# A helical minibinder against a Sulfuricellaceae DUF3617 protein

A tryptophan lies among methionine-rich strands at the binding site of the DUF3617 domain-containing protein from Sulfuricellaceae. The binder is a 67-residue minibinder, two helices joined by a short loop. All structures and mutation effects described here come from computational prediction, not from measurement.

Target sequence: MKKLLLLPALFAVSQAYAEPNMQDGMWEITSKTEIQGLPPGSMPPNMTHTMKQCMTKQEAVPREQVKNPNCKMINTKVDGNTVTWNMQCRNPDGTVDSSGRITYSGTTFSGESRVNSTGGGMKMNMVQKMSGRRIGDCKK

Starting binder sequence: DDDDDDDDDDDAVILTVIIIYLKMLLKVLKKLPKQGSGINRIFIKIQIKQVKLLLKKYKKELKKRRQ

Predicted structure:
Amino acid sequence: MKKLLLLPALFAVSQAYAEPNMQDGMWEITSKTEIQGLPPGSMPPNMTHTMKQCMTKQEAVPREQVKNPNCKMINTKVDGNTVTWNMQCRNPDGTVDSSGRITYSGTTFSGESRVNSTGGGMKMNMVQKMSGRRIGDCKK
Amino acid sequence: DDDDDDDDDDDAVILTVIIIYLKMLLKVLKKLPKQGSGINRIFIKIQIKQVKLLLKKYKKELKKRRQ
Repeated sequence: MKKLLLLPALFAVSQAYAEPNMQDGMWEITSKTEIQGLPPGSMPPNMTHTMKQCMTKQEAVPREQVKNPNCKMINTKVDGNTVTWNMQCRNPDGTVDSSGRITYSGTTFSGESRVNSTGGGMKMNMVQKMSGRRIGDCKK
Repeated sequence: DDDDDDDDDDDAVILTVIIIYLKMLLKVLKKLPKQGSGINRIFIKIQIKQVKLLLKKYKKELKKRRQ
């Protein structure tokens, strides 16, 4: 008779982990933006923007927006510390395909977003690279 | 007499095309999700701001050229 020691609860072993490592707080976010498809030399040389935003863990993953019937959030995925999403909007005057990818590292993140749209007989493309760092607690 | 300066007309047409492009891009960006506070909203806020700044620049440039 083999004696089986009770190893109760090995089920905890299968944790793959979904929640991105992002700390709540005040974040300083820097973004570099490029609009494509304009005539050569039309873009300003430096489209950088910095802002501060109070963020919580609940905001680290895009939430579905069911209130706008013309838009659908698709393919939202959390893979460890990396979050990806796609959104599509279809309107009488054009379409927008917006996608993004963000990787969190506790007190920092980096990521990018792309907008591909059509309207008025034009194709419009925008790329945005973004980084952030936690700079403190949110103020009341 | 001879025709008007076609170079001025071409430049104004180019500026008008850029302004139409940016106006349409702004219109479609503003239809992306308007609610929630997720990270995708921050991307969209900045995109809208940058397009508005470019529109202001090119509208000013077109106005200068017409004077």

At the start, binder Ile39, Asn40 and Phe43 in helix 2 gather around that tryptophan, target Trp85, while helix 1 lies across target Ile35, Val96, Val115 and Met124. Each trial mutates the template, meaning the best binder design so far, and is compared with it.

## Trial 1: G36H

The G36H variant is predicted to bind no differently from the template. Gly36, in the binder's loop, only grazes target Gln65, whereas histidine rests against target Glu64 and Met73. The added contact brings no clear benefit, and glycine stays.

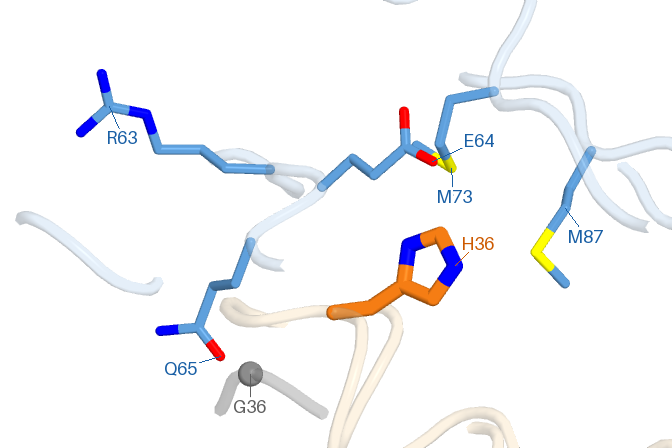
G36H, with the old residue in gray, the new one in orange, and target Arg63, Glu64, Gln65, Met73 and Met87 in blue. Throughout, dashed lines are the polar contacts of just the one model drawn; the text counts only contacts that most of the models share.

## Trial 2: I42L

The expectation is that I42L strengthens binding. In helix 2, isoleucine sits against target Gln53 and Met55, while leucine meets target Met51 and Met130. Moving the branch point away from the backbone may suit both the helix and these pliable, nonpolar methionines. I42L enters the template.

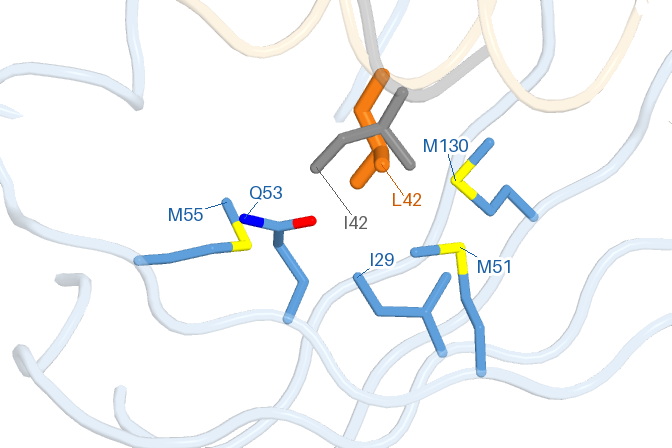
I42L beside target Ile29, Met51, Gln53, Met55 and Met130.

## Trial 3: P33S

With P33S, modelled binding is about the same. Proline, near the end of helix 1, touches target Cys71 and Met87, and serine has no lasting partner. New hydrogen bonds from binder Tyr21 to target Ser117 may offset the loss. The template keeps proline.

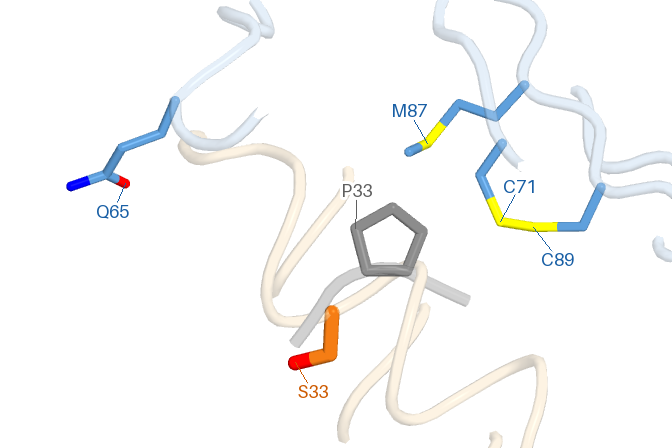
P33S with target Gln65, Cys71, Met87 and Cys89.

## Trial 4: I18F

In the modelled complex, the I18F variant binds less favorably than the template. This helix 1 isoleucine fits against a target loop at Leu38, Pro39 and Ser42. Phenylalanine loses target Pro39, and binder Ile20 and Met24 lose target Met122 and Gly119, respectively. The ring may be too bulky for the helix to settle, and isoleucine stays.

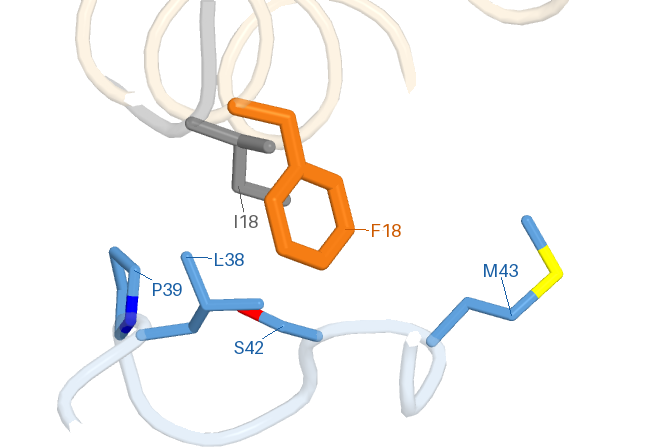
I18F next to target Leu38, Pro39, Ser42 and Met43.

## Trial 5: S37I

S37I is predicted to be a wash. The loop serine only brushes target Glu59 and Arg63, while isoleucine leans on target Gln58 and Arg63 and forms a backbone hydrogen bond with the latter. Meanwhile, the salt bridge from binder Lys27 to target Asp93 disappears, perhaps cancelling the gain. Serine remains.

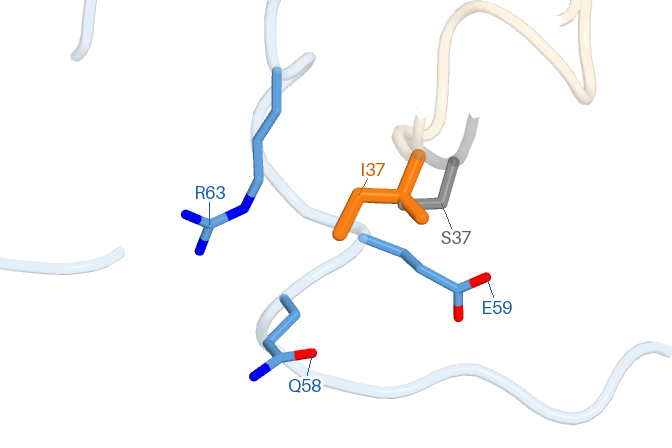
S37I with target Gln58, Glu59 and Arg63.

## Trial 6: Y21K and G36T

Against the target, the variant with Y21K and G36T is computed to perform better than the template. In helix 1, Tyr21 lies on target Ile35, Leu38 and Met124 and hydrogen-bonds to the backbone of target Gln36 and Asn125. Lysine bonds instead to the backbone of target Gly37 and runs along target Leu38, Met122 and Met124, a plausible fit for a hydrocarbon stem with a polar tip.

In the loop, Gly36 has no stable contact, whereas threonine touches target Met87 and hydrogen-bonds to the backbone of target Arg63. Binder Gln35 also picks up target Gln65, Asn68 and Cys71. Neither mutation is tested alone, so the credit cannot be divided, and both are carried forward.

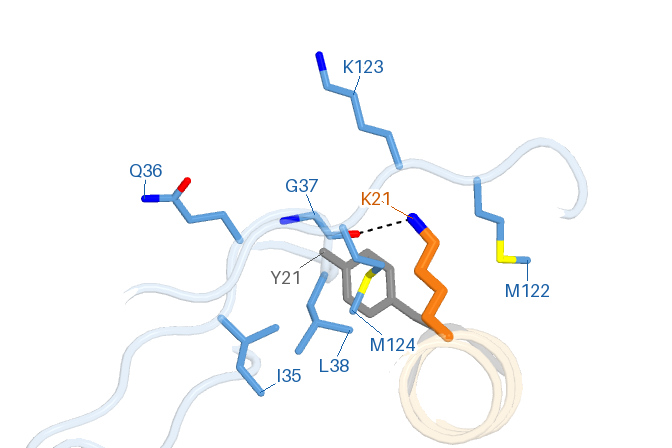
Y21K among target Ile35, Gln36, Gly37, Leu38, Met122 and Met124.

## Trial 7: Q47G

The Q47G variant is predicted to be a stronger binder than the template. Gln47, in helix 2, hydrogen-bonds to target Ser113 and Gln128 and presses on target Met126. Glycine makes only glancing contact, but binder Leu29 now reaches target Met126, binder Leu32 reaches target Val115, and the backbone of binder Phe43 bonds to target Gln128. Glycine usually destabilizes a helix, yet here removing the side chain may let its surroundings sit closer to the target. Q47G joins the template.

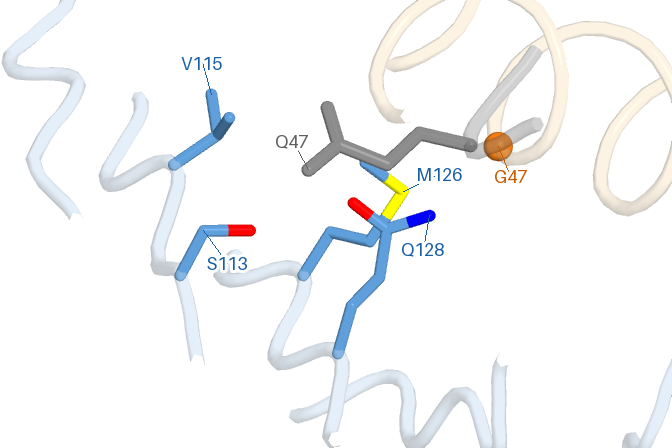
Q47G facing target Ser113, Val115, Met126 and Gln128.

## Trial 8: R41G

R41G is expected to weaken binding. Arg41, early in helix 2, merely skims target Gln65, and glycine has no steady contact, so direct interactions explain little. However, binder Gln35 and Ser37 lose hydrogen bonds to the backbone of target Gln65 and Arg63, respectively. Glycine may loosen the helix and the loop before it. Arginine stays.

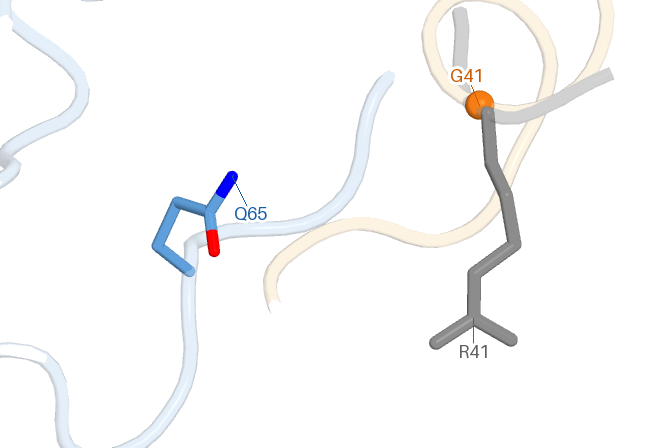
R41G near target Gln65.

## Trial 9: Q35N

For Q35N, predicted binding comes out about the same. At the end of helix 1, both amide residues pair backbones with target Gln65, hydrogen-bond to target Asn68 and touch target Cys71. The shorter asparagine gives up only some packing against target Asn68. The template is unchanged.

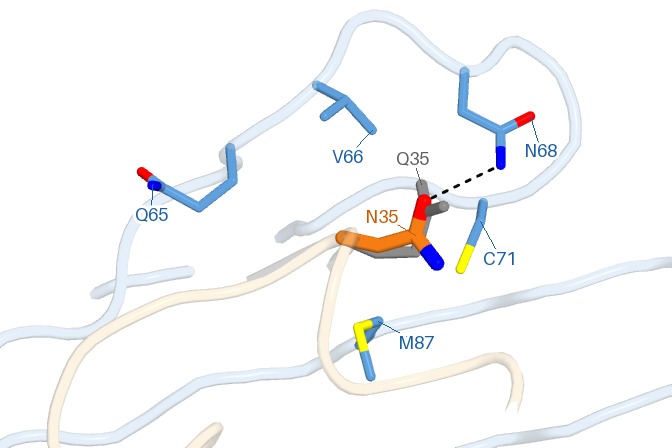
Q35N with target Gln65, Val66, Asn68, Cys71 and Met87.

## Trial 10: Q50A

In the computed complex, the Q50A variant binds as favorably as the template. Gln50 of helix 2 hydrogen-bonds to target Thr33 and the backbone of target Met47, and lies against target Met47 and His49. Alanine simply touches target Thr33. The hydrogen bonds may be worth little more than the bonds to water they replace. Glutamine is retained.

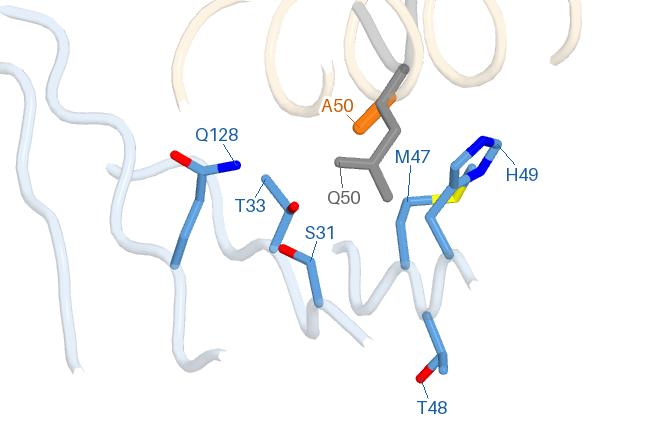
Q50A beside target Ser31, Thr33, Met47 and His49.

## Trial 11: K49I

K49I is likely neutral, according to the prediction. Lys49 in helix 2 has no regular partner, and isoleucine adds a contact with target His49. Binder Leu32 and Gln50 each lose some packing, so the result may be an even trade. The mutation is not adopted.

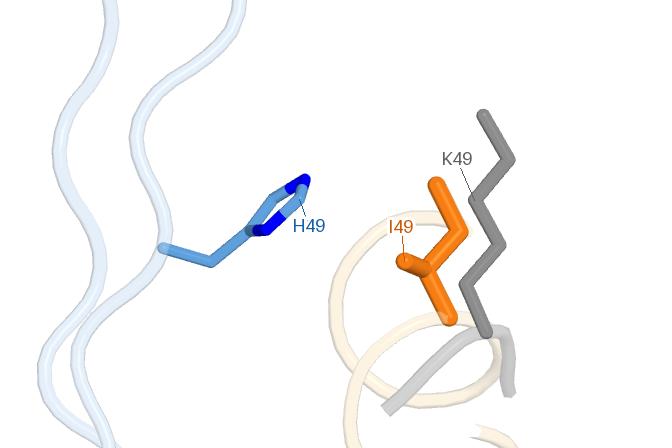
K49I next to target His49.

## Trial 12: G47A

The G47A variant is modelled to perform worse against the target than the template. Alanine rests on target Met126, which glycine hardly reaches, but binder Leu29 loses that methionine and binder Leu32 loses target Val115. Both contacts arrived with Q47G. With glutamine and alanine each behind glycine, even a methyl group seems to crowd this part of helix 2. Glycine stays.

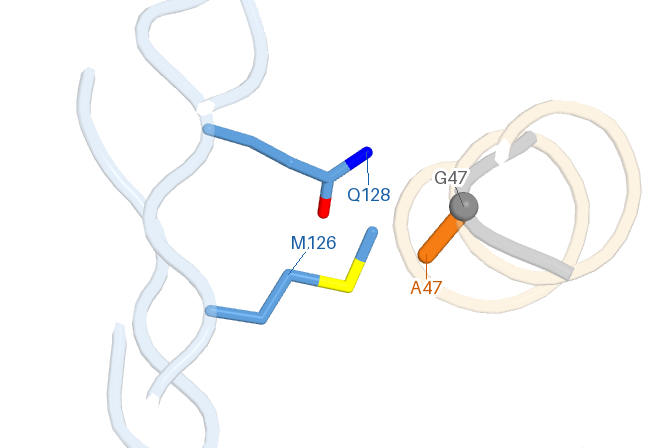
G47A facing target Met126 and Gln128.

## Trial 13: K31F

The K31F variant is no different from the template in predicted binding. In helix 1, lysine's salt bridge with target Asp93 gives way to a ring lying against target Cys71 and Cys89. Charge pairing and nonpolar contact appear to serve about equally here, and lysine is kept.

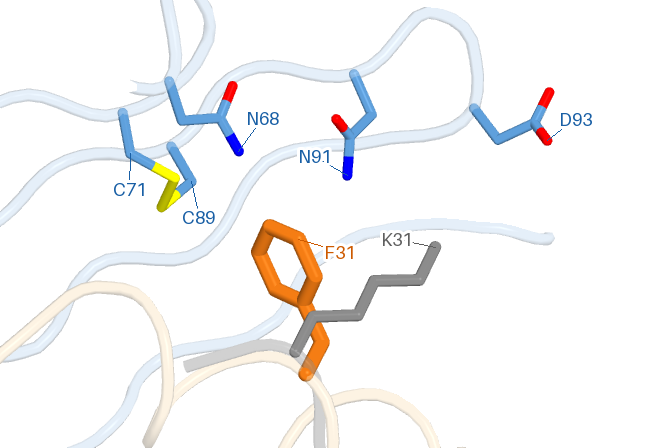
K31F with target Asn68, Cys71, Cys89, Asn91 and Asp93.

## Trial 14: M24A

The expectation is that M24A leaves binding unchanged. Met24 in helix 1 lies against target Met122, which alanine scarcely reaches. This methionine pairing therefore seems to contribute little. The template keeps Met24.

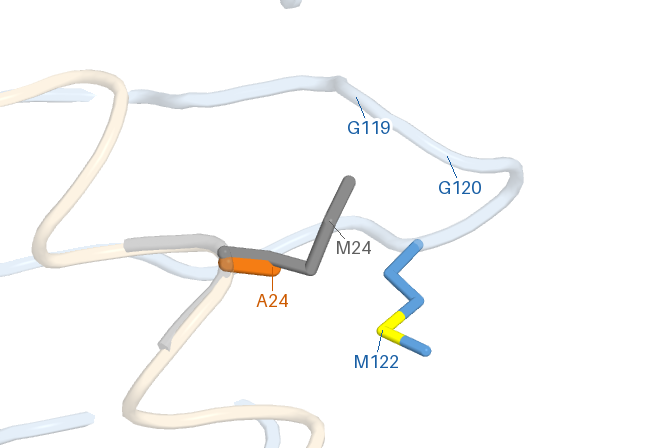
M24A near target Gly119, Gly120 and Met122.

## Trial 15: K52E and R66E

With K52E and R66E together, computed binding is about the same. Both helix 2 positions switch from positive to negative charge, but neither has a persistent target contact before or after, which probably explains the tolerance. Neither mutation is carried forward.

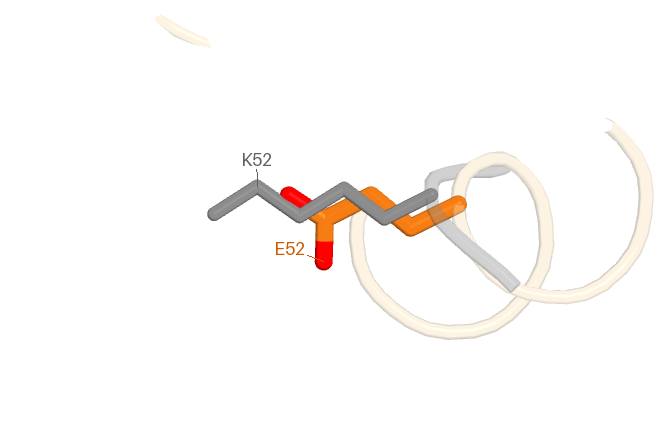
K52E, with no target residue near enough to draw.

## Trial 16: A12I and Q50A

In the modelled complex, the variant with A12I and Q50A binds as favorably as the template. Position 12 in helix 1 makes no sustained contact as either residue. Binder Ala50 again trades glutamine's hydrogen bonds and packing for a contact with target Thr33, in line with its neutral result alone. The template stands.

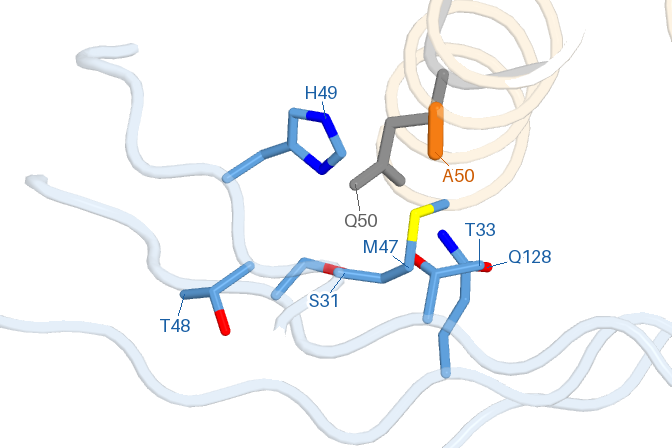
Q50A with target Thr33, Met47, Thr48 and His49.

## Trial 17: L29F and S37G

The pairing of L29F and S37G is predicted to be a setback. Phe29 in helix 1 keeps leucine's partners, target Val115 and Met126, but binder Val28 and Leu32 lose target Val96 and Val115, respectively. In the loop, Gly37 keeps the backbone pairing with target Arg63 but lacks serine's additional hydrogen bond there and its contact with target Gln65. Crowding by the ring, a floppier loop or both could be responsible. Neither mutation is kept.

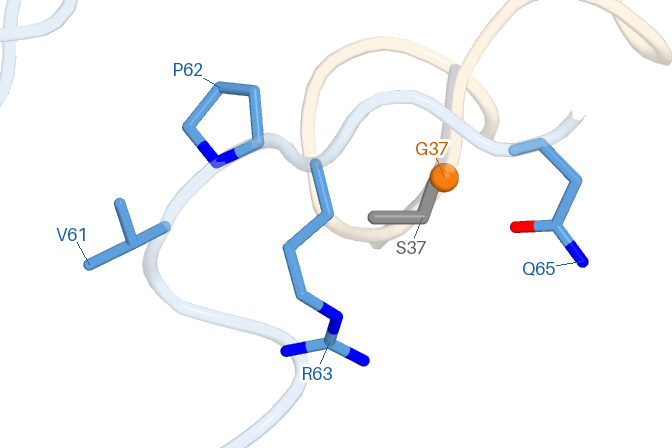
S37G beside target Val61, Pro62, Arg63 and Gln65.

## Trial 18: S37K

Against the target, the S37K variant is computed to perform on par with the template. Like glycine, lysine preserves the backbone pairing with target Arg63 and loses serine's other contacts. Those losses alone are thus unlikely to explain the preceding result, though glycine's flexibility could still matter. Serine stays.

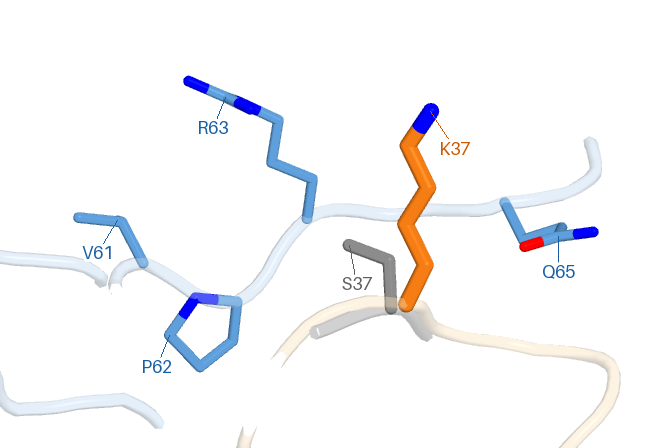
S37K beside target Val61, Pro62, Arg63 and Gln65.

## The resulting design: Y21K, G36T, I42L and Q47G

The best design is the template established in trial 7. It is predicted to bind far better than the starting design, and its interface is modelled with confidence.

Final binder sequence: DDDDDDDDDDDAVILTVIIIKLKMLLKVLKKLPKQTSGINRLFIKIGIKQVKLLLKKYKKELKKRRQ

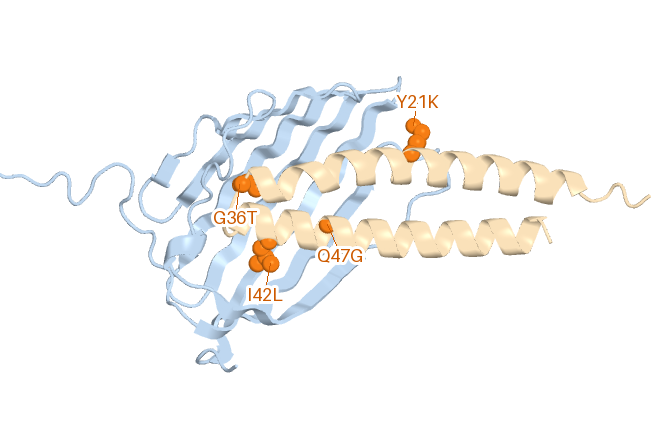
The whole final complex, with the target in pale blue, the binder in pale orange and the side chains that differ from the start as orange spheres.

## What this target wants from a binder

The predictions favor nonpolar side chains across the target's strands. On helix 2, binder Ile39 and the hydrogen-bonding Asn40 meet target Trp85, while binder Phe43 and Ile46 cover target Phe109, Met130 and Met51. On helix 1, binder Leu25, Val28, Leu29 and Leu32 cover target Ile35, Val96, Val115 and Met126. Most of these positions are never mutated, so their roles are inferred from contacts.

Fit appears to matter more than bulk. The favored binder has leucine over isoleucine at 42, isoleucine over phenylalanine at 18, and glycine at 47, opposite target Met126 and Gln128. Binder Lys21 and Thr36 are favored as a pair, and binder positions 35 and 37 hold target Gln65 and Arg63 through backbone hydrogen bonds that survive some side-chain changes. Positions 12, 24, 31, 33, 49, 50, 52 and 66 tolerate the substitutions tried, without clear gain.

The predictions argue against a bulky ring at 18, even a small side chain at 47, and L29F combined with S37G. They also disfavor glycine at 41, which suggests that a glycine in these helices pays only where it makes room for the target.